The site on this target, a YCII-related domain-containing protein from Leptospira, posed a mixed chemical problem. Aromatic and methionine side chains offered oily surface to cover, but beside them lay charged residues, glutamines and loops with exposed backbone. A binder had to bury the first kind of surface without stranding polar groups that would otherwise bond to water.

Target sequence: MMKKYLFLSVGFEKPTQEIMQAWGKWFSSIKDRLADSGGHFAIGREVTRKGTIQLPLDLNSITGYIIVNAENMDQAEEIARNCPIITSLKIFEIMSAKG

The starting design was a 71-residue minibinder that met the site with two helices: SKFLEKFLDENVRAYEAVVEAAKAEVEAAKKAGSSEVEAKEKRVEKLEKLLEELKEDAEEVLEKEKREEQQ

Here is the predicted structure of the unmutated complex.
Amino acid sequence: MMKKYLFLSVGFEKPTQEIMQAWGKWFSSIKDRLADSGGHFAIGREVTRKGTIQLPLDLNSITGYIIVNAENMDQAEEIARNCPIITSLKIFEIMSAKG
Amino acid sequence: SKFLEKFLDENVRAYEAVVEAAKAEVEAAKKAGSSEVEAKEKRVEKLEKLLEELKEDAEEVLEKEKREEQQ
């Protein structure tokens, strides 16, 4: 049974040409597994009970997302290990009420 | 590929937003009479240079990809 995994990219840094090319190859290699080809985030905000905080855009920031279909977390992690990330990639299973 | 083109376009747009935010910080610092104006202006210059490099690199990578696909 396929599950959905949220990949969150971490870190804001200019990619090299080699990294750009590797991203192209990576997307091609997993295109049949993409539930959502994702997006890159602009500057964000955090809404709290005490008000709104302007989020920074630095090496600790979440900068994008992708949603991937995989059988389990081990498979999702293997897909992520091939990703040409600059800093890190956080992986979460998206729990389904129907599944 | 369309995925790479989308990825690079979004990267450029994110960097443009950072440059604009840095420029706004310079303007705010000037209005406040802050001693940090010169440092903030140098950051804007550095970010603008990186943005131009990002655009040039993205263009070259996409051109290389198109050439390889045609061969």
């Amino acid at each position: 049974m396929m599950k959905k995994y949220l990949f969150l990219s971490v870190g804001f840094e200019k990619p090299t040409q080699e990294i750009m090319q590797a991203w192209g190859k990576w997307f091609s290699s997993i295109k049949d597994r993409l539930a959502d080809s994702g997006g890159h985030f602009a500057i964000g905000r955090e809404v709290t009970r005490k008000g709104t905080i302007q989020l920074p855009l630095d090496l600790n920031s979440i900068t994008g997302y992708i949603i991937v279909n995989a059988e389990n977390m081990d498979q999702a992690e293997e897909i992520a290990r091939n990703c040409p990330i600059i800093t890190s990639l956080k992986i979460f299973e998206i729990m389904s009420a129907k599944g | 590929s369309k995925f790479l083109e989308k990825f690079l376009d979004e990267n450029v747009r994110a960097y443009e937003a950072v440059v604009e935010a840095a420029k706004a910080e310079v303007e705010a610092a000037k209005k406040a009479g802050s001693s940090e104006v010169e440092a903030k202006e140098k950051r804007v210059e550095k970010l603008e240079k990186l943005l131009e490099e990002l655009k040039e690199d993205a263009e070259e990578v996409l051109e290389k990809e198109k050439r390889e696909e045609q061969q």

Every structure and outcome described here was computed, and none was measured. Each round mutated the parent sequence, meaning the best design up to that point.

## Round 1: F3D and A14Q

The binder's first helix received F3D and A14Q, and the pair was predicted to bind more tightly than the start. F3 had lain against the target's F27, K31, L34 and S37, whereas the smaller D3 reached only F27. A14 had scarcely met the target, but Q14 rested against target F12 and H40 and hydrogen-bonded to the backbone of F41 and T63. A glutamine amide can both donate and accept hydrogen bonds, which suits exposed backbone. That was a plausible source of the gain, though this round could not divide the credit. Both mutations entered the parent sequence.

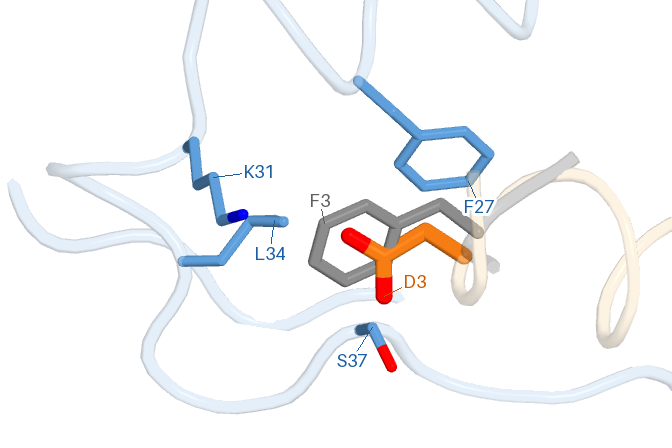
F3D is shown with target F27, K31, L34 and S37, with the old side chain gray, the new one orange and the target's residues blue. Dashes in these pictures mark polar contacts in a single prediction; the text follows the consensus of the predictions, so the two can differ.

## Round 2: N11Q and V61I

Combining N11Q in the first helix with V61I in the second ranked far worse than the parent sequence. The longer Q11 left target H40 for P15 and W23, while I61 kept valine's neighbors, target Q17, M20 and Q21. Either added carbon could have strained a close fit, but the contacts did not reveal which.

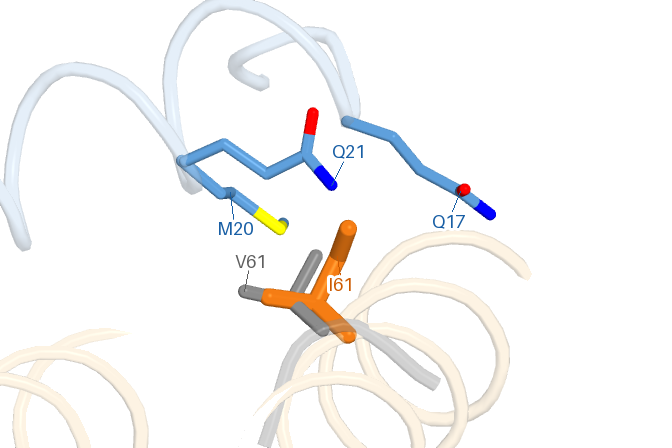
V61I is shown with target Q17, M20 and Q21.

## Round 3: E53K and L54F

E53K and L54F, adjacent in the second helix, were together predicted to be damaging. E53 had only grazed target K14, and K53 now lay against it, bringing like charges together. F54 kept leucine's contacts with target K14 and P15 and added M20. Repulsion, the rigid ring or both may have outweighed the extra contact.

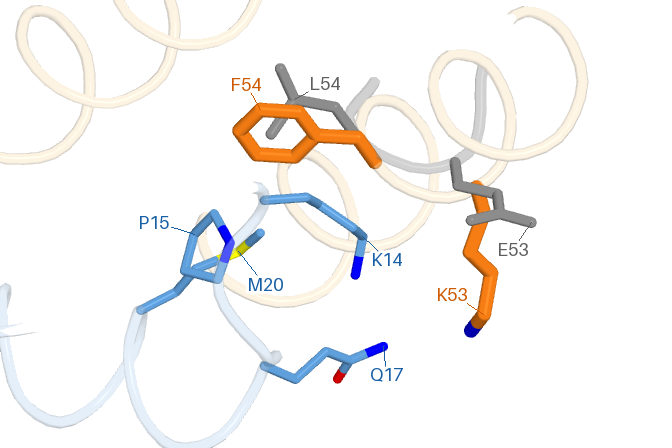
L54F and E53K are shown with target K14, P15, Q17 and M20.

## Round 4: Q14M and L54A

With Q14M and L54A, the design scored far below the parent sequence. Binder M14 still touched target F12, H40 and T63, but its thioether could not reproduce the amide's backbone hydrogen bonds. A54 retained target K14 and lost P15. Polar anchoring and nonpolar cover disappeared together, and either could have contributed.

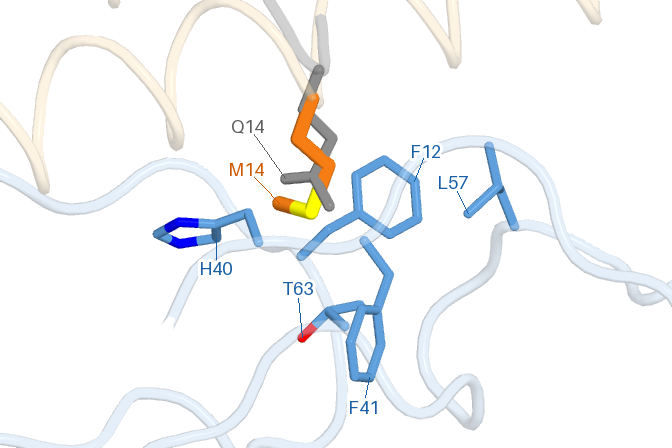
Q14M is shown with target F12, H40, F41, L57 and T63.

## Round 5: E60V

E60V, in the second helix, was predicted to be advantageous and was carried forward. Glutamate had hydrogen-bonded to target Q17, and valine simply rested against it. An exposed hydrogen bond often earns little because water competes for both partners, so a small nonpolar contact may have served better. Binder D3 also gained a salt bridge to target K31, far from the mutation.

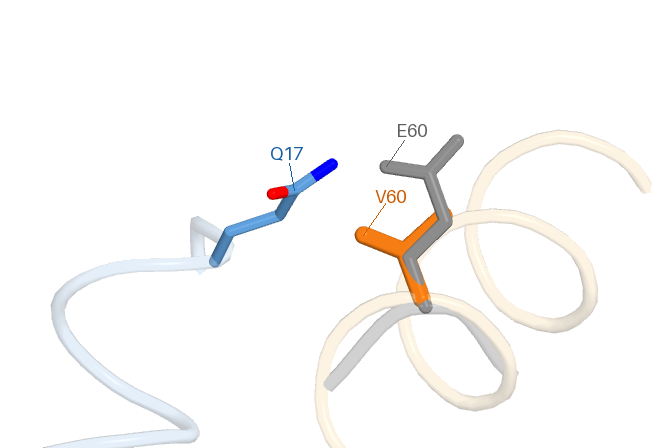
E60V is shown with target Q17.

## Round 6: D3N and A58M

The pairing of D3N and A58M ranked worse than the new parent sequence. Neutral N3 stayed on target F27 but gave up the salt bridge to K31. In the second helix, M58 only brushed target M20, just as alanine had. The extra bulk bought no evident contact, although neither mutation could be blamed individually.

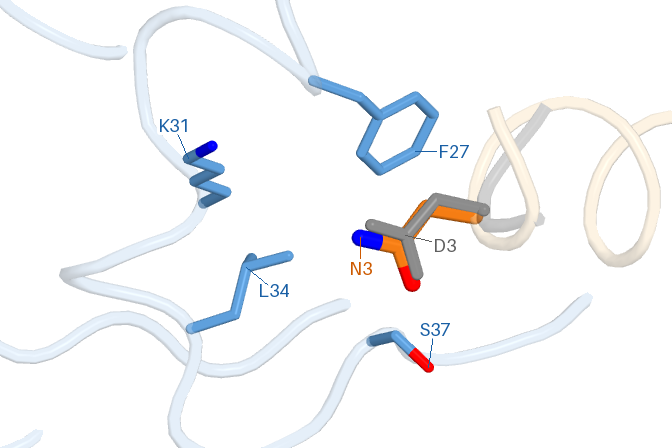
D3N is shown with target F27, K31, L34 and S37.

## Round 7: F7S

F7S was predicted to bind more weakly. The phenylalanine, in the first helix, had nestled among target W23, F27 and H40. Serine kept F27 and hydrogen-bonded to H40 but lost W23, which binder L8 now touched. A small hydroxyl probably could not replace a broad nonpolar ring in this aromatic cluster.

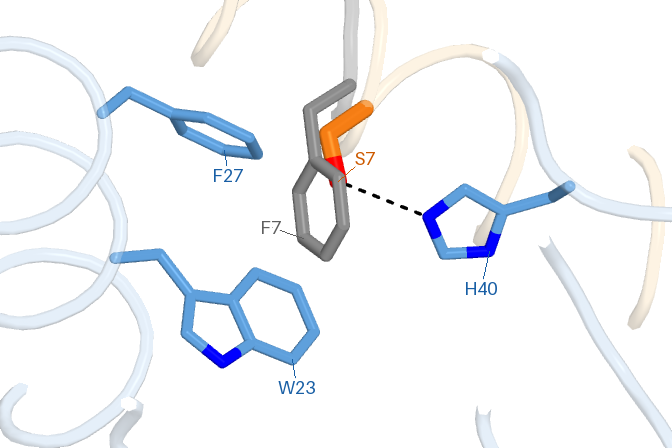
F7S is shown with target W23, F27 and H40.

## Round 8: K6Q

K6Q scored below the parent sequence. Binder K6 had hydrogen-bonded to the backbone of target G38, whereas Q6 found no lasting partner, and binder D3 slipped off target F27. Lysine's reach and charged tip apparently suited this glycine loop better than a shorter, neutral amide.

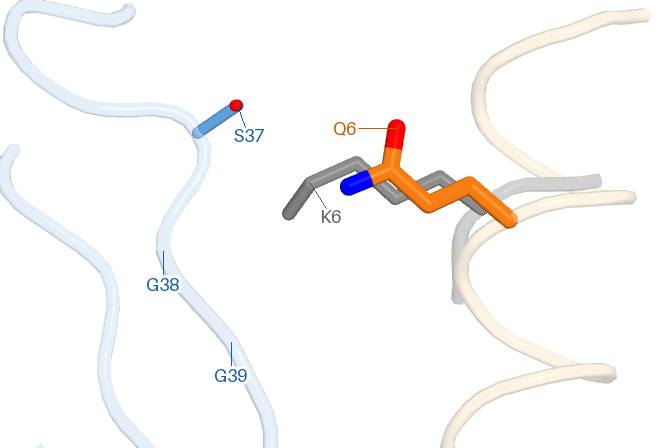
K6Q is shown with target S37, G38 and G39.

## Round 9: D57N

Neutralizing a charge in the second helix with D57N was predicted to be damaging. Asparagine preserved the hydrogen bond to target Q17 and the packing against Q17 and M20, but the salt bridge to target K14 vanished. Binder Y15 also lost its hydrogen bond to that lysine's backbone, and binder L54 lost touch with it. Since the shape hardly changed, the charge probably helped hold the lysine among these neighbors.

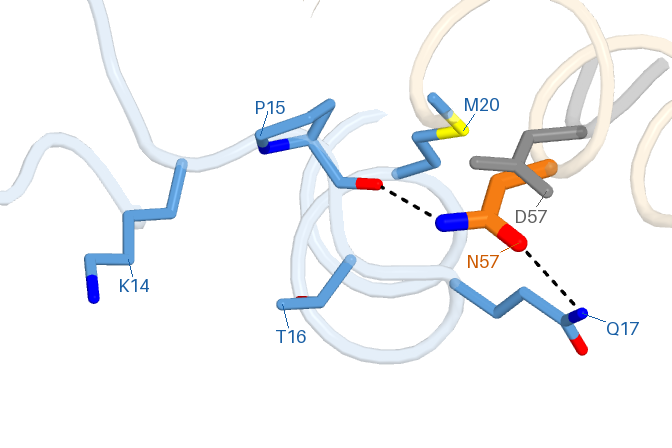
D57N is shown with target K14, P15, T16, Q17 and M20.

## Round 10: Q14L

On its own, Q14L ranked worse. Leucine lay against target F12 and L57 but lost H40 and the hydrogen bonds to the backbone of F41 and T63. As with methionine earlier, a nonpolar side chain seemed a poor substitute where backbone groups needed partners.

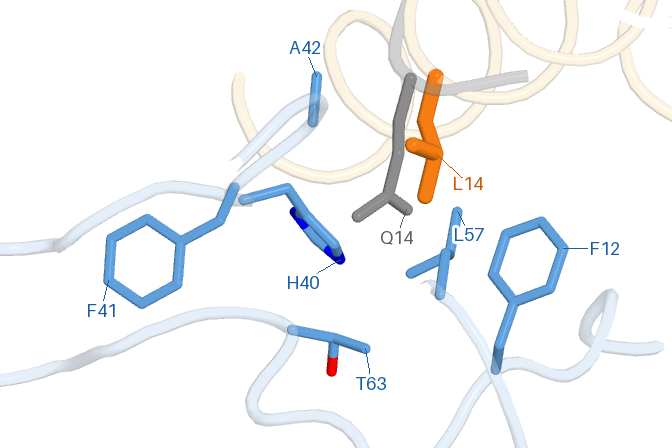
Q14L is shown with target F12, H40, F41, A42, L57 and T63.

## Round 11: L8I and V61L

A design carrying L8I and V61L was predicted to bind far more weakly. Binder I8 still met target M20, while L61 kept M20 and Q21 but lost Q17. Changes spread along the first helix: L4 and F7 gained target M20 and lost W23 and F27 respectively, and E10 lost its hydrogen bond to the backbone of target H40. Altered branching near the methionine may have reseated the helix, though the mutations were not tested apart.

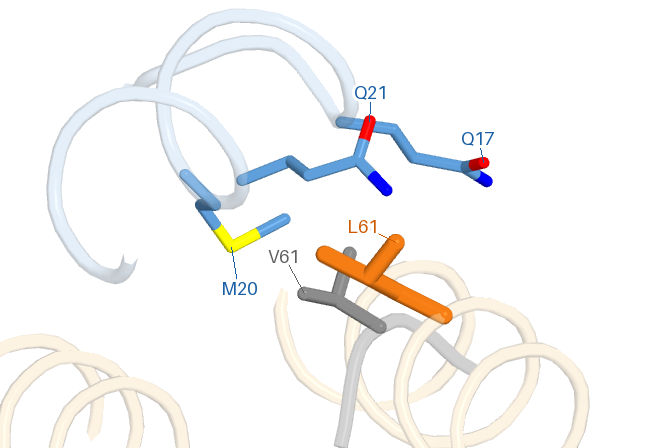
V61L is shown with target Q17, M20 and Q21.

## Round 12: L4Q

The single mutation L4Q scored far below the parent sequence. Binder L4 had covered target W23 and G24, where glycine's lack of a side chain lets a neighbor approach the helix closely. Q4 abandoned both and hydrogen-bonded to the backbone of target M20, while binder K6 lost its bond to target G38. The new bond was apparently poor compensation for a snug hydrophobic fit.

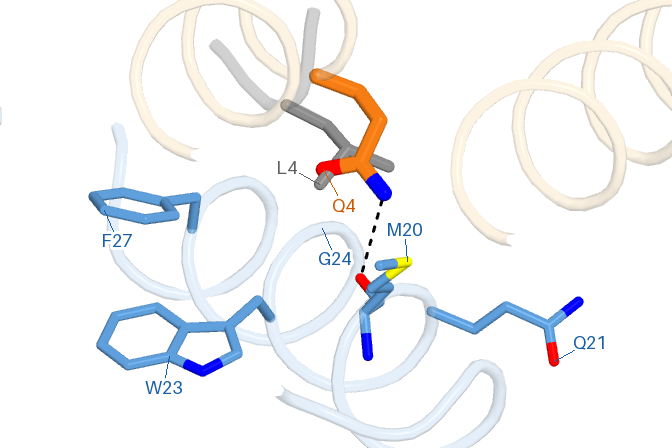
L4Q is shown with target M20, Q21, W23, G24 and F27.

## Round 13: L54I

L54I ranked worse than the parent sequence. Isoleucine retained target K14 but exchanged P15 for M20. It has leucine's volume yet branches closer to the backbone, so the result suggested that shape mattered here as well as hydrophobicity.

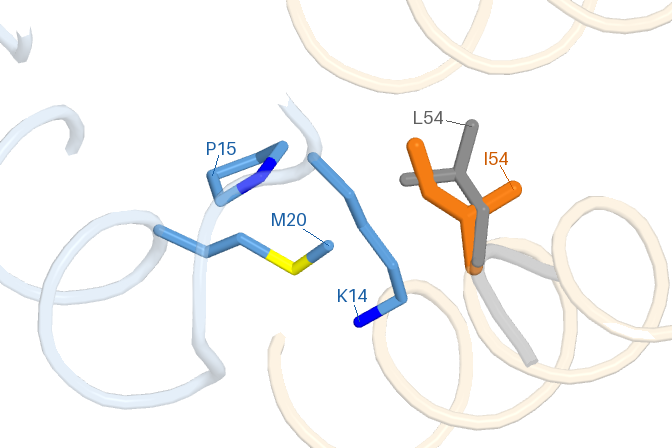
L54I is shown with target K14, P15 and M20.

## Round 14: F7Q and E10H

Together, F7Q and E10H were predicted to weaken binding. Binder Q7 kept the contacts with target W23, F27 and H40. Binder H10, like glutamate, lay against target G39 and H40 and hydrogen-bonded to the H40 backbone. These unchanged partners did not explain the decline, although a polar amide may have suited the aromatic cluster less well than a ring.

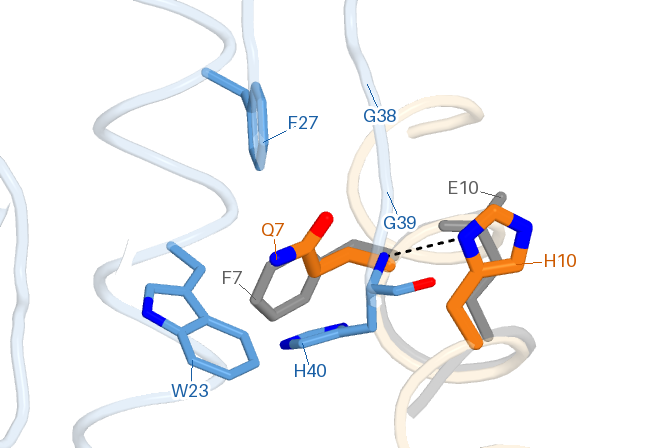
F7Q and E10H are shown with target W23, F27, G38, G39 and H40.

## Round 15: Q14R and L54W

Q14R with L54W ranked far worse. Binder R14 kept the hydrogen bond to the backbone of target F41 and touched L57, but lost F12, H40 and the bond to T63. W54 added target F12 to leucine's contacts, while binder Y15 lost its hold on target K14. The larger side chains may have crowded this loop, with neither singled out.

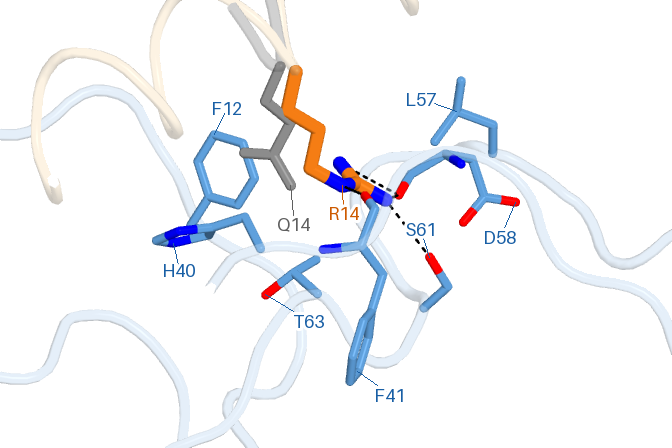
Q14R is shown with target F12, H40, F41, L57, D58, S61 and T63.

## Round 16: D3H

D3H was predicted to be tolerated, ranking about level with the parent sequence, which was retained. Histidine gave up the salt bridge to target K31 but kept F27 and added L34 and S37. Broader contact may have offset the lost charge pair, suggesting that the salt bridge was dispensable.

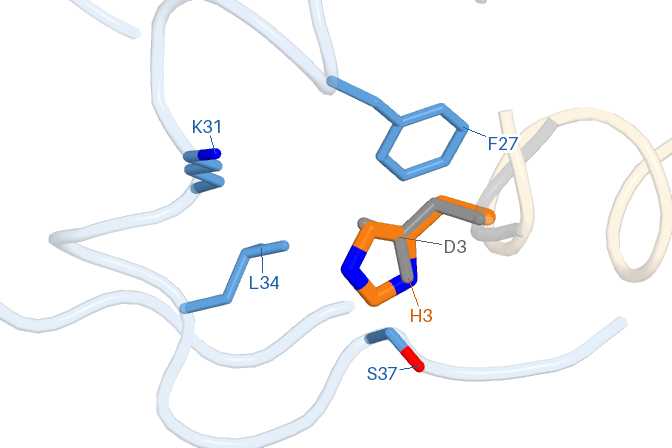
D3H is shown with target F27, K31, L34 and S37.

## Round 17: L54F

L54F, this time without E53K, scored below the parent sequence. The ring again added target M20 to K14 and P15, but binder Y15 lost its hydrogen bond to the backbone of target K14. That bond had also gone in the design with W54, hinting that rings here disturbed the loop. Taken with isoleucine, the result suggested that leucine's particular fit mattered more than reaching the methionine.

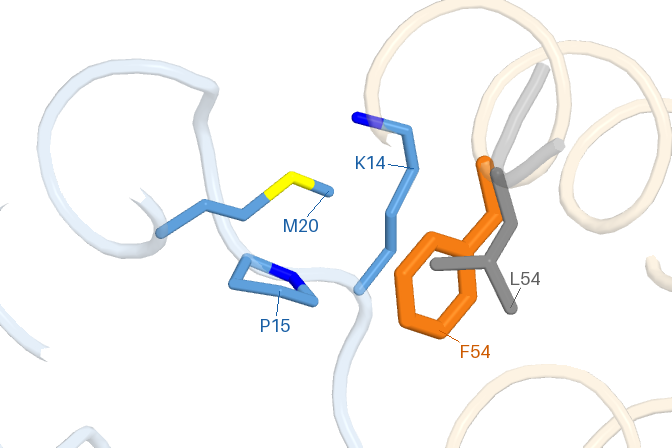
L54F is shown with target K14, P15 and M20.

## Round 18: V18A

Trimming the first helix with V18A was predicted to tighten binding, and the mutation joined the parent sequence. Valine had touched target F12 and L57, while alanine touched only F12. No new contact explained the gain. Alanine favors helices more than valine does, and it may also have eased crowding.

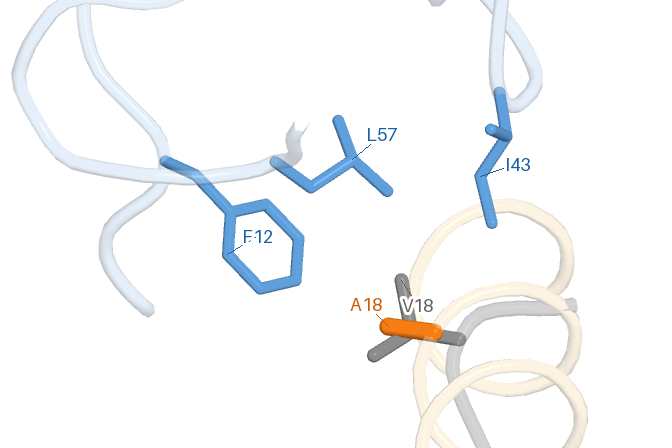
V18A is shown with target F12, I43 and L57.

## Round 19: A58K

A58K ranked worse and was not kept. Lysine, like alanine and the methionine tried earlier, remained at the fringe of target M20. The contacts offered no clear cause, though a long side chain again found nothing useful to do here.

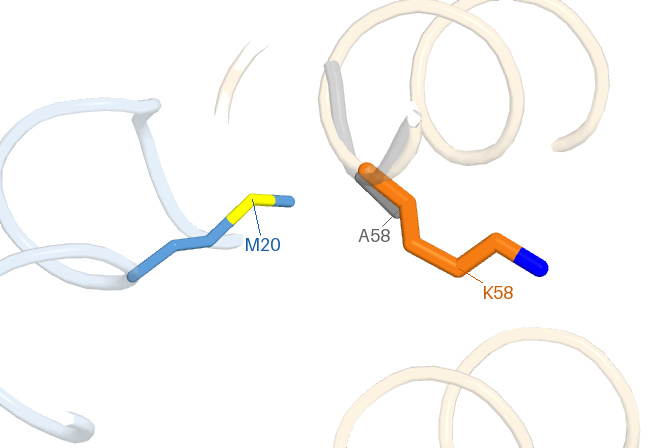
A58K is shown with target M20.

## What the predictions favored

The best design came from round 18 and carried F3D, A14Q, V18A and E60V. It ranked far better than the start, and its interface was predicted with confidence.

Final sequence: SKDLEKFLDENVRQYEAAVEAAKAEVEAAKKAGSSEVEAKEKRVEKLEKLLEELKEDAEVVLEKEKREEQQ

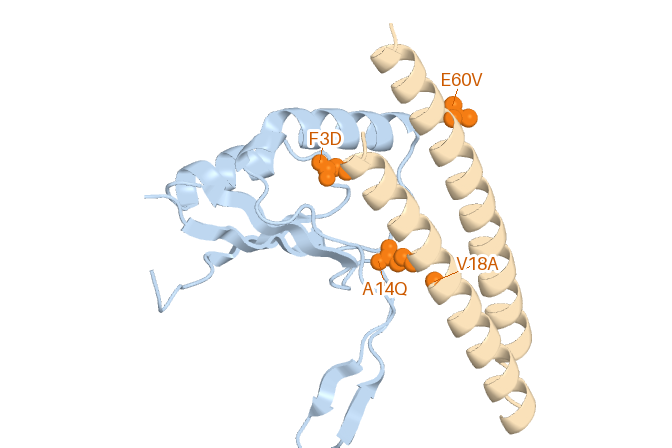
The final complex is shown with the target pale blue, the binder pale orange and the side chains that differ from the start as orange spheres.

The predictions favored nonpolar cover for the target's W23, G24 and F27, supplied by binder L4 and F7. Polar replacements fared poorly, especially at position 4. Binder L54 suited target K14 and P15 better than isoleucine or phenylalanine did. Binder L8 and V61 flanked target M20, and designs that reshaped them fell sharply, though always with two mutations present.

Polar groups were favored where they met backbone or a complementary charge: binder K6 at target G38, binder Q14 at target F41 and T63, and binder D57 at target K14. Binder E10 and Y15 also bonded to target backbone, though neither was mutated alone.

Elsewhere, the predictions preferred modest side chains, with alanine at binder positions 18 and 58 and valine at 60, while position 3 accepted aspartate or histidine. They argued against removing the charge at binder position 57, making position 14 nonpolar, trading hydrophobic cover for a hydrogen bond at positions 4 and 7, or adding bulk merely to touch more of the target.